Metallo-beta-lactamase domain-containing protein 1, from Archaea, poses a problem of mixed chemistry. The site combines hydrophobic side chains, a strand with backbone groups available for hydrogen bonding, and charges of both signs. A binder must cover the greasy parts without stranding the polar ones.

Target sequence: MIQLDILAVGNLERDEEGNILEANSTSVLIRTPDRLIVVDPSTDYMKPMVKSSFRQIGVFPKDVDTVILTHAHRDHVENLRFYKNAKVYIHSGASEEIPGATVIDEDEFRVCDGVTMVHTPGHCPEECSVFVEADRRYVIAGDTIPLEDNFRKNVPPAISSDRDLALQSIKRVRKYADVVIPGHGFPFMADR

Starting minibinder, 64 residues: MPGKKSENIPVDDEDGIKEYDAKILAMTDENGKTTYRLFLFDDEGKPVEVPDDLKIDYSKLPFD

Here is the predicted structure of the unmutated complex.
Amino acid sequence: MIQLDILAVGNLERDEEGNILEANSTSVLIRTPDRLIVVDPSTDYMKPMVKSSFRQIGVFPKDVDTVILTHAHRDHVENLRFYKNAKVYIHSGASEEIPGATVIDEDEFRVCDGVTMVHTPGHCPEECSVFVEADRRYVIAGDTIPLEDNFRKNVPPAISSDRDLALQSIKRVRKYADVVIPGHGFPFMADR
Amino acid sequence: MPGKKSENIPVDDEDGIKEYDAKILAMTDENGKTTYRLFLFDDEGKPVEVPDDLKIDYSKLPFD
Repeated sequence: MIQLDILAVGNLERDEEGNILEANSTSVLIRTPDRLIVVDPSTDYMKPMVKSSFRQIGVFPKDVDTVILTHAHRDHVENLRFYKNAKVYIHSGASEEIPGATVIDEDEFRVCDGVTMVHTPGHCPEECSVFVEADRRYVIAGDTIPLEDNFRKNVPPAISSDRDLALQSIKRVRKYADVVIPGHGFPFMADR
Repeated sequence: MPGKKSENIPVDDEDGIKEYDAKILAMTDENGKTTYRLFLFDDEGKPVEVPDDLKIDYSKLPFD
């Protein structure tokens, strides 16, 4: 049985001119029979929330064996060193190197049974989503789908290296997901 | 099935009662079982740790 828990609910706040004032990614724990996987560590700013979440769930951060990075942007990766015992995965194409990370260069990479990294580029070249077969089909989308509105309105991320490719990636998520966990917000049902 | 709620919660600690803003996430599976997660913020909006002894009766809260 695979279980998902939210470690931190991300945010994205802008001023009246649209400039980013604050961005912290959502962080997700995936528990399988054999694995403890974190998708996107988020920021040092969110660390108190992440610590409380681990305590509420009853899992020790030191036992996390795997971290999956949806992409290399700072608001998703800054708290990485909190997970000292984890093997780290990231897709190829990031402009910024993540020291010690295992670089994946496959369209789909099965991390373990029921947990797959899927290349969903467009926001950036290395962007991945994590497809999870739990009680439902979950997608941890990172900035493939930064906000619910990107999904509902079929709009690419505001910052996109390739807007057409980003839209194709959203379509790929839509075909699979029952529940979407966006890069900077609460989980939502795909069919609502 | 995700649901969320925002609340202001008084917390009794060593220095008296402090009020925090809370976000509560409810996740209901296909069998109708619901799990809850609590996220707290101080009066400046910064994330803070949830005290170990804080108890919330989630069953009385409406969620979206």

All structures and changes in binding here are a computer model's predictions, not measurements. Mutated residues always belong to the binder, and the partners they touch belong to the target. Each mutant is built from, and compared with, the running best, initially the starting design.

## Mutant 1

Lys4 packs on the target's Phe186, and Glu30 on its Arg136. What does K4H/E30K do?

Result: This mutant is expected to be a stronger binder and becomes the running best. His4 keeps the Phe186 contact, while Lys30 packs on Asp135 and hydrogen bonds with it through backbone groups. Removing a negative charge near Asp135 may help, though either mutation could be responsible.

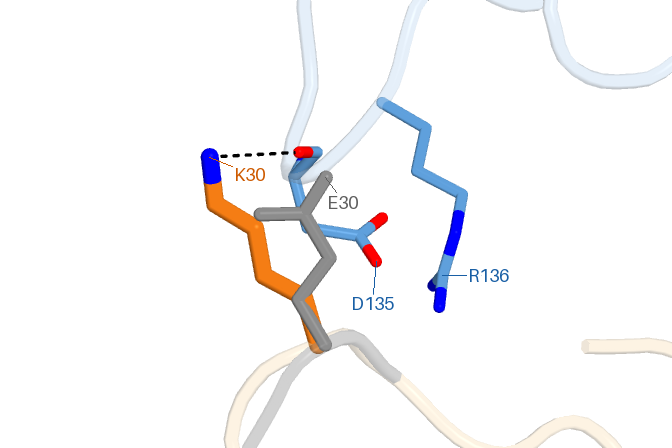
E30K near the target's Asp135 and Arg136, with the old side chain gray, the new one orange and target residues blue. Dashes in these pictures mark polar contacts in a single prediction; some don't hold up in repeat predictions, and the text doesn't count them.

## Mutant 2

Met27 rests on Pro187, the backbone of Leu38 hydrogen bonds to Gln56, and Val50 both packs on Ser52 and bonds to it through its backbone. How does M27F/L38Q/V50K fare?

Result: A much weaker binder is expected. No reliable pose emerges, so the contacts cannot explain the loss.

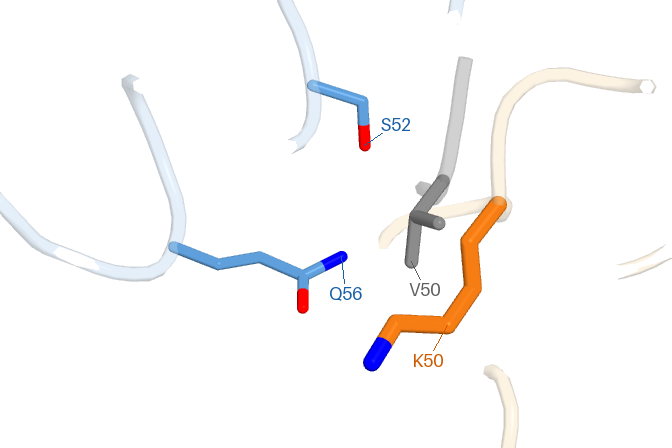
V50K with the target's Ser52 and Gln56.

## Mutant 3

His4 touches Phe186, Lys30 bonds to Asp135, and Phe39 lies against Ile6, Val9 and Met49. What follows from H4W/K30Y/F39W?

Result: The mutant is expected to bind more weakly. Trp4 still touches Phe186, and Trp39 adds hydrogen bonds to Ser53 and the Leu7 backbone. Tyr30, however, loses the bonds to Asp135, which may outweigh those gains.

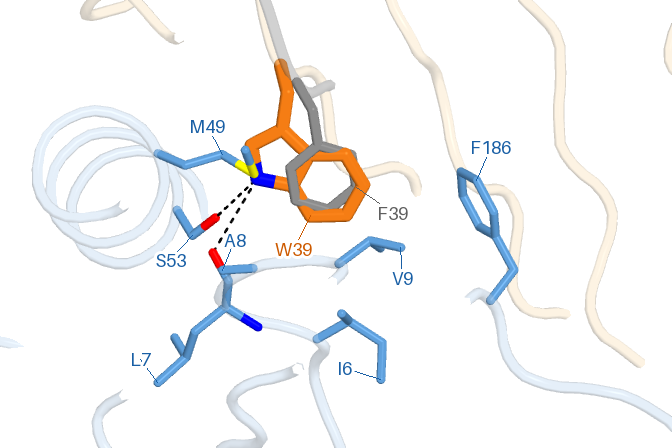
F39W among the target's Ile6, Leu7, Val9, Met49 and Ser53.

## Mutant 4

Glu7 has no steady partner. Arg37 hydrogen bonds to Ser53, Gln56 and the Ile6 backbone and touches Ile57, while Phe39 packs on Ile6, Val9 and Met49. What about E7V/R37M/F39Y?

Result: Expect a stronger binder, and all three mutations are carried forward. Val7 stays clear of the target, and Met37 packs on Ser53 and Gln56 without hydrogen bonds. Tyr39 now bonds to the Ile6 backbone while still covering Val9 and Met49. Its hydroxyl may take over part of the arginine's job without burying a charge.

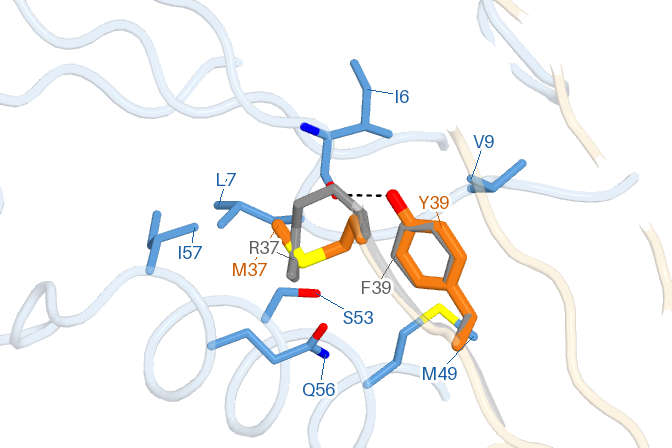
F39Y and R37M near the target's Ile6, Val9, Met49, Ser53 and Gln56.

## Mutant 5

Asn8, in the binder's first strand, makes no steady target contact. Does N8K matter?

Result: It is expected to give a stronger binder and joins the running best. Lys8 has no steady partner either, so contacts do not explain the gain.

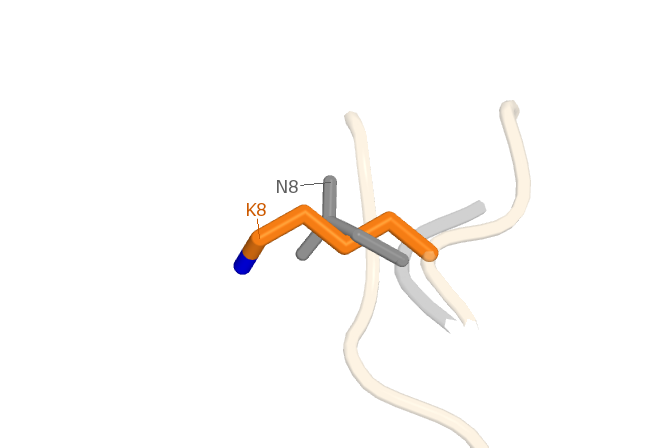
N8K, with no target residue close enough to draw.

## Mutant 6

Pro2 packs on Pro187, Phe188 and Met189, and Val48 grazes Pro48. Val50 packs on Ser52 and makes a backbone hydrogen bond to it. How does P2E/V48A/V50W compare?

Result: This one is expected to be a far weaker binder. Trp50 adds contacts with Arg55 and Gln56, and Ala48 touches the target only lightly. Glu2 nearly loses proline's three partners, plausibly because a carboxylate suits that hydrophobic patch poorly.

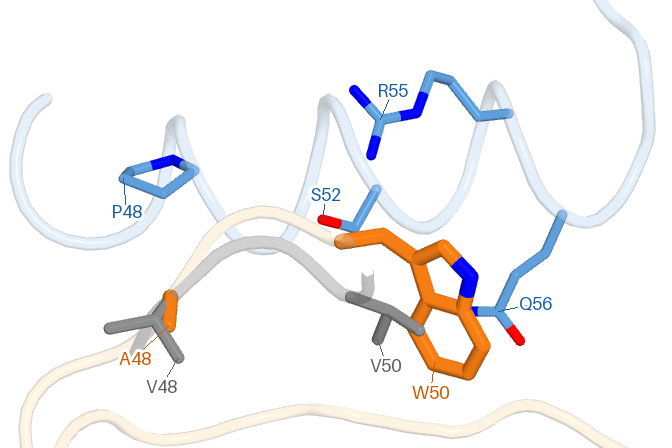
V50W and V48A beside the target's Pro48, Ser52, Arg55 and Gln56.

## Mutant 7

Phe41 covers Met49. Glu49 forms salt bridges with Lys51 and Arg55 and packs on Pro48 and Ser52. What is the effect of F41S/E49K?

Result: Much weaker binding is expected. Ser41 loses Met49, Lys49 keeps only Pro48, and the binder's Thr28 loses its backbone bond to Arg136. Lost hydrophobic cover and a positive charge facing a basic helix probably both hurt.

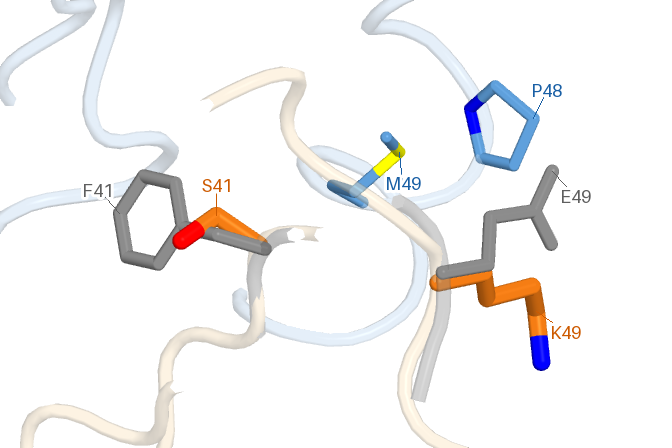
E49K and F41S in overlaid designs, with the target's Pro48 and Met49.

## Mutant 8

The binder's Met1 touches Met189, and its Glu49 pairs with Lys51 and Arg55. What happens with M1V/E49D?

Result: The mutant is expected to be a much weaker binder, in a different pose. Val1 lands on Tyr45, and Asp49 has no steady partner. Aspartate keeps the charge but may be too short for the salt bridges, although the new pose clouds that inference.

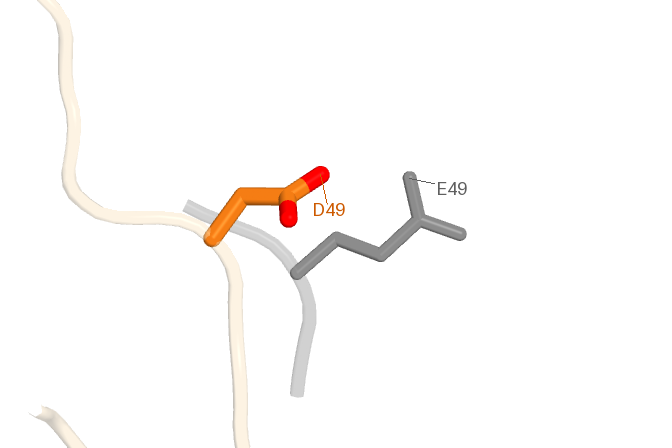
E49D in overlaid designs, with no target residue close enough to draw.

## Mutant 9

Lys30 makes a backbone bond to Asp135 and touches Arg136. Tyr39 bonds to the Ile6 backbone and covers Val9 and Met49, while Lys46 rests on Tyr45. Where does K30R/Y39V/K46F lead?

Result: It leads to what is expected to be a far weaker binder, with no dependable pose. Valine lacks tyrosine's ring and hydroxyl, a possible cause that cannot be separated from the other two mutations.

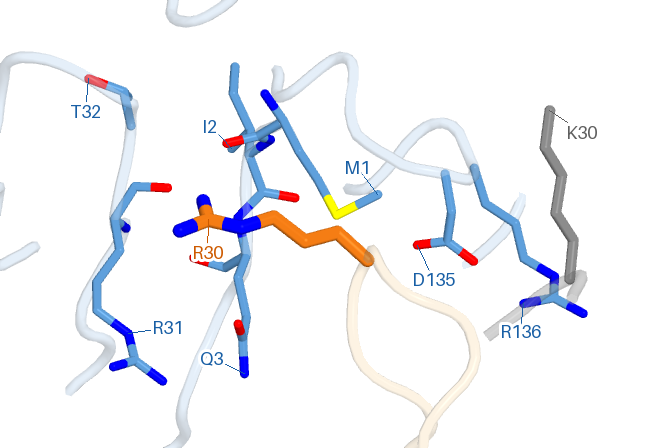
K30R in overlaid designs, near the target's Asp135 and Arg136.

## Mutant 10

Lys23 lies against Phe186, and Glu49 bridges to Lys51 and Arg55. How does K23F/E49N perform?

Result: A weaker binder is expected. Phe23 keeps the Phe186 contact, but the binder's Leu25 loses it, while its Gly45 gains a backbone bond to Tyr45. Asn49 only brushes the helix, and its inability to form salt bridges likely contributes.

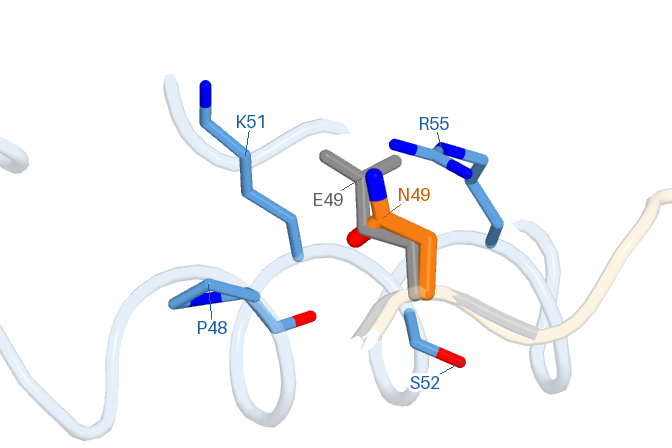
E49N with the target's Pro48, Lys51, Ser52 and Arg55.

## Mutant 11

Pro47 sits against Tyr45, Met46 and Met49, and Glu49 pairs with Lys51 and Arg55. What does P47E/E49R do?

Result: Binding is expected to be much weaker, and the pose shifts. Glu47 keeps Met49 and hydrogen bonds to Tyr45 and the Val9 backbone, but Arg49 touches only Pro48. The binder's Pro2 slips off Pro187 and Phe188, and its Leu25 off Ile6. Charge reversal beside the basic helix is again a likely factor.

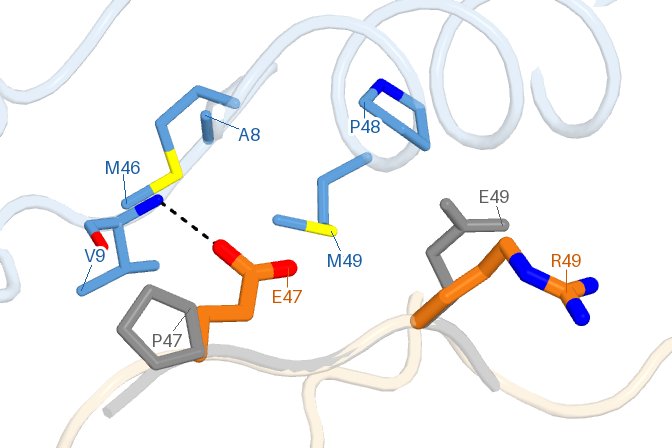
P47E and E49R in overlaid designs, near the target's Val9, Met46, Pro48 and Met49.

## Mutant 12

Asp13 and Pro62 lie in binder loops without steady target contacts. Does D13E/P62K change anything?

Result: The pair is expected to make a stronger binder and is carried forward. Neither new residue finds a steady partner, and the binder's Pro47 loses Met46, so the contacts leave the gain unexplained.

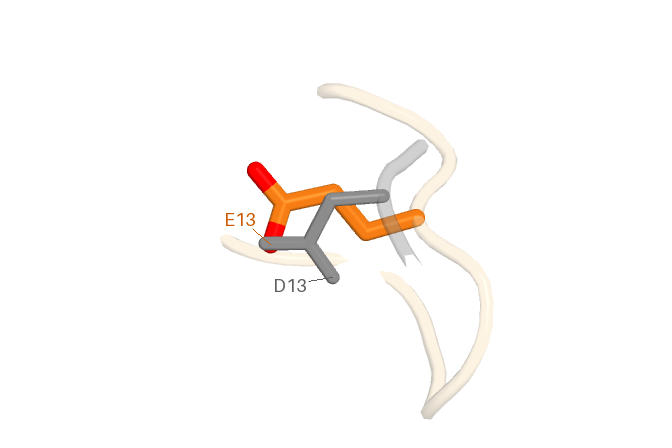
D13E, with no target residue close enough to draw.

## Mutant 13

Glu44, in a binder loop, has no steady partner. What comes of E44N?

Result: The mutant is expected to bind about as well as the running best and is not kept. Asn44 also makes no steady contact, so this charge probably matters little.

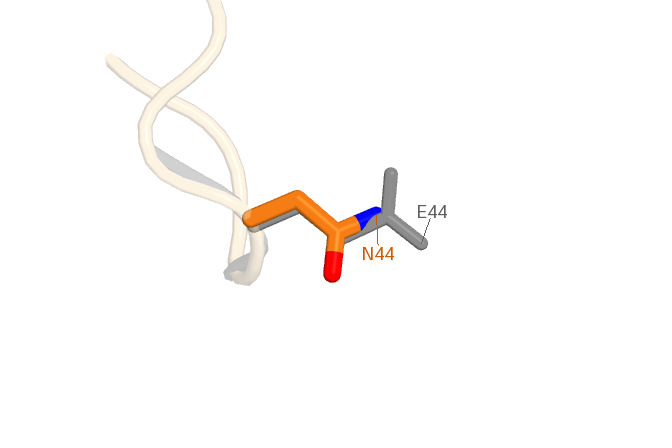
E44N, with no target residue close enough to draw.

## Mutant 14

Asp29 packs on Asp135, and Val48 skims Pro48. How does D29T/V48L fare?

Result: This is expected to be a much weaker binder, and it docks differently. The Thr29 backbone bonds to Asp5 and Arg31, while Leu48 has no steady contact. The contacts do not reveal why the pose changes.

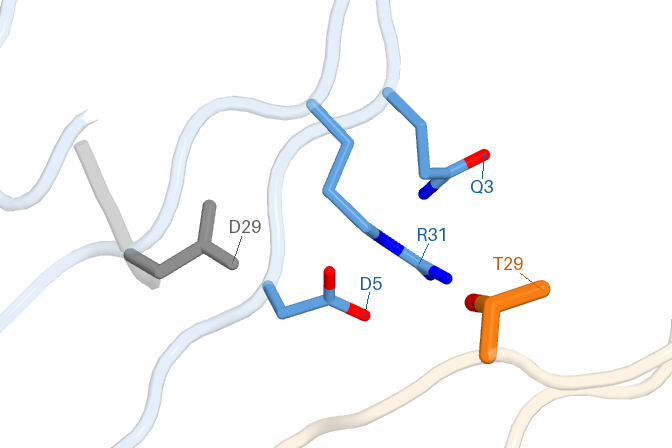
D29T in overlaid designs, with the target's Gln3, Asp5 and Arg31.

## Mutant 15

Met27 packs on Pro187, and Asp29 on Asp135. What about M27I/D29I?

Result: Far weaker binding is expected, and no trustworthy pose is found. Both replacements branch close to the backbone and might crowd this strand, but there are no contacts to test that idea.

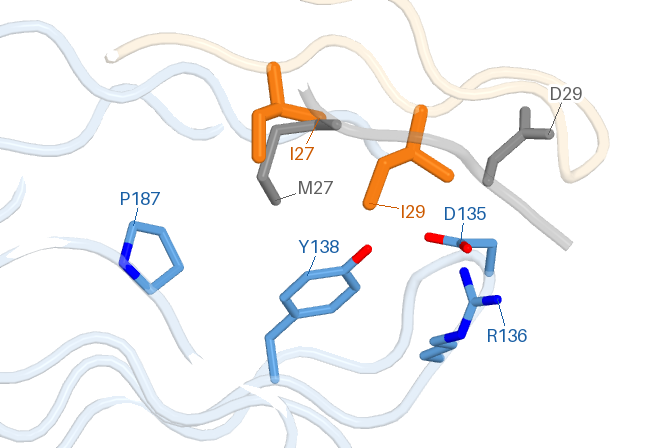
M27I and D29I in overlaid designs, with the target's Asp135, Arg136, Tyr138 and Pro187.

## The overall best

Mutant 12 is the best design, carrying K4H/E7V/N8K/D13E/E30K/R37M/F39Y/P62K. Its interface is confidently predicted, and it is expected to be a much stronger binder than the starting design.

Final sequence: MPGHKSVKIPVDEEDGIKEYDAKILAMTDKNGKTTYMLYLFDDEGKPVEVPDDLKIDYSKLKFD

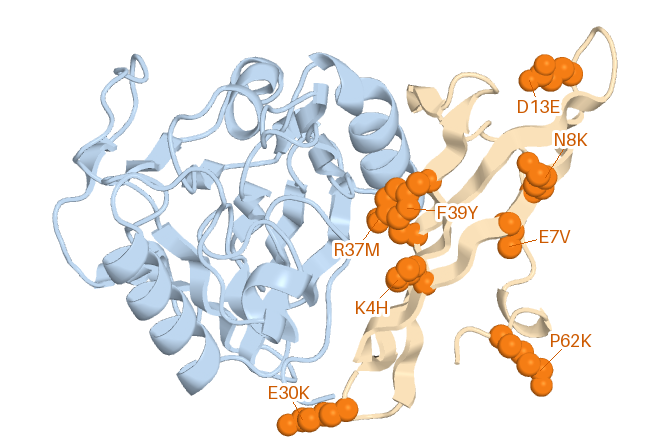
The final complex, with the target pale blue, the binder pale orange and side chains that differ from the start as orange spheres.

## What this target wants

The predictions favor hydrophobic cover for the target's loop from Phe186 to Met189, supplied by the binder's Met1, Pro2, Leu25 and Met27, with His4 and Lys23 also against Phe186. Around the target's Met49, they favor rings: the binder's Phe41, Pro47 and Tyr39, whose hydroxyl reaches the Ile6 backbone. Beside these, neutral Met37 lies on the target's Ser53 and Gln56.

The target's Lys51 and Arg55 appear to call for acids, with the binder's Glu49 reaching both and Asp52 pairing with Arg55. Binder residues 28, 30, 38 and 50 add backbone hydrogen bonds, and Asp29 and Lys30 are the favored neighbors of the target's Asp135.

The predictions discourage shortening, neutralizing or reversing the charge of the binder's Glu49, putting acids in place of Pro2 or Pro47, shrinking Tyr39 or Phe41, and replacing Met27, Asp29 or Val50. Each of these changes came with other mutations, so the individual lessons remain inferences. Extra contacts alone do not guarantee stronger predicted binding, and positions away from the interface can also shift it.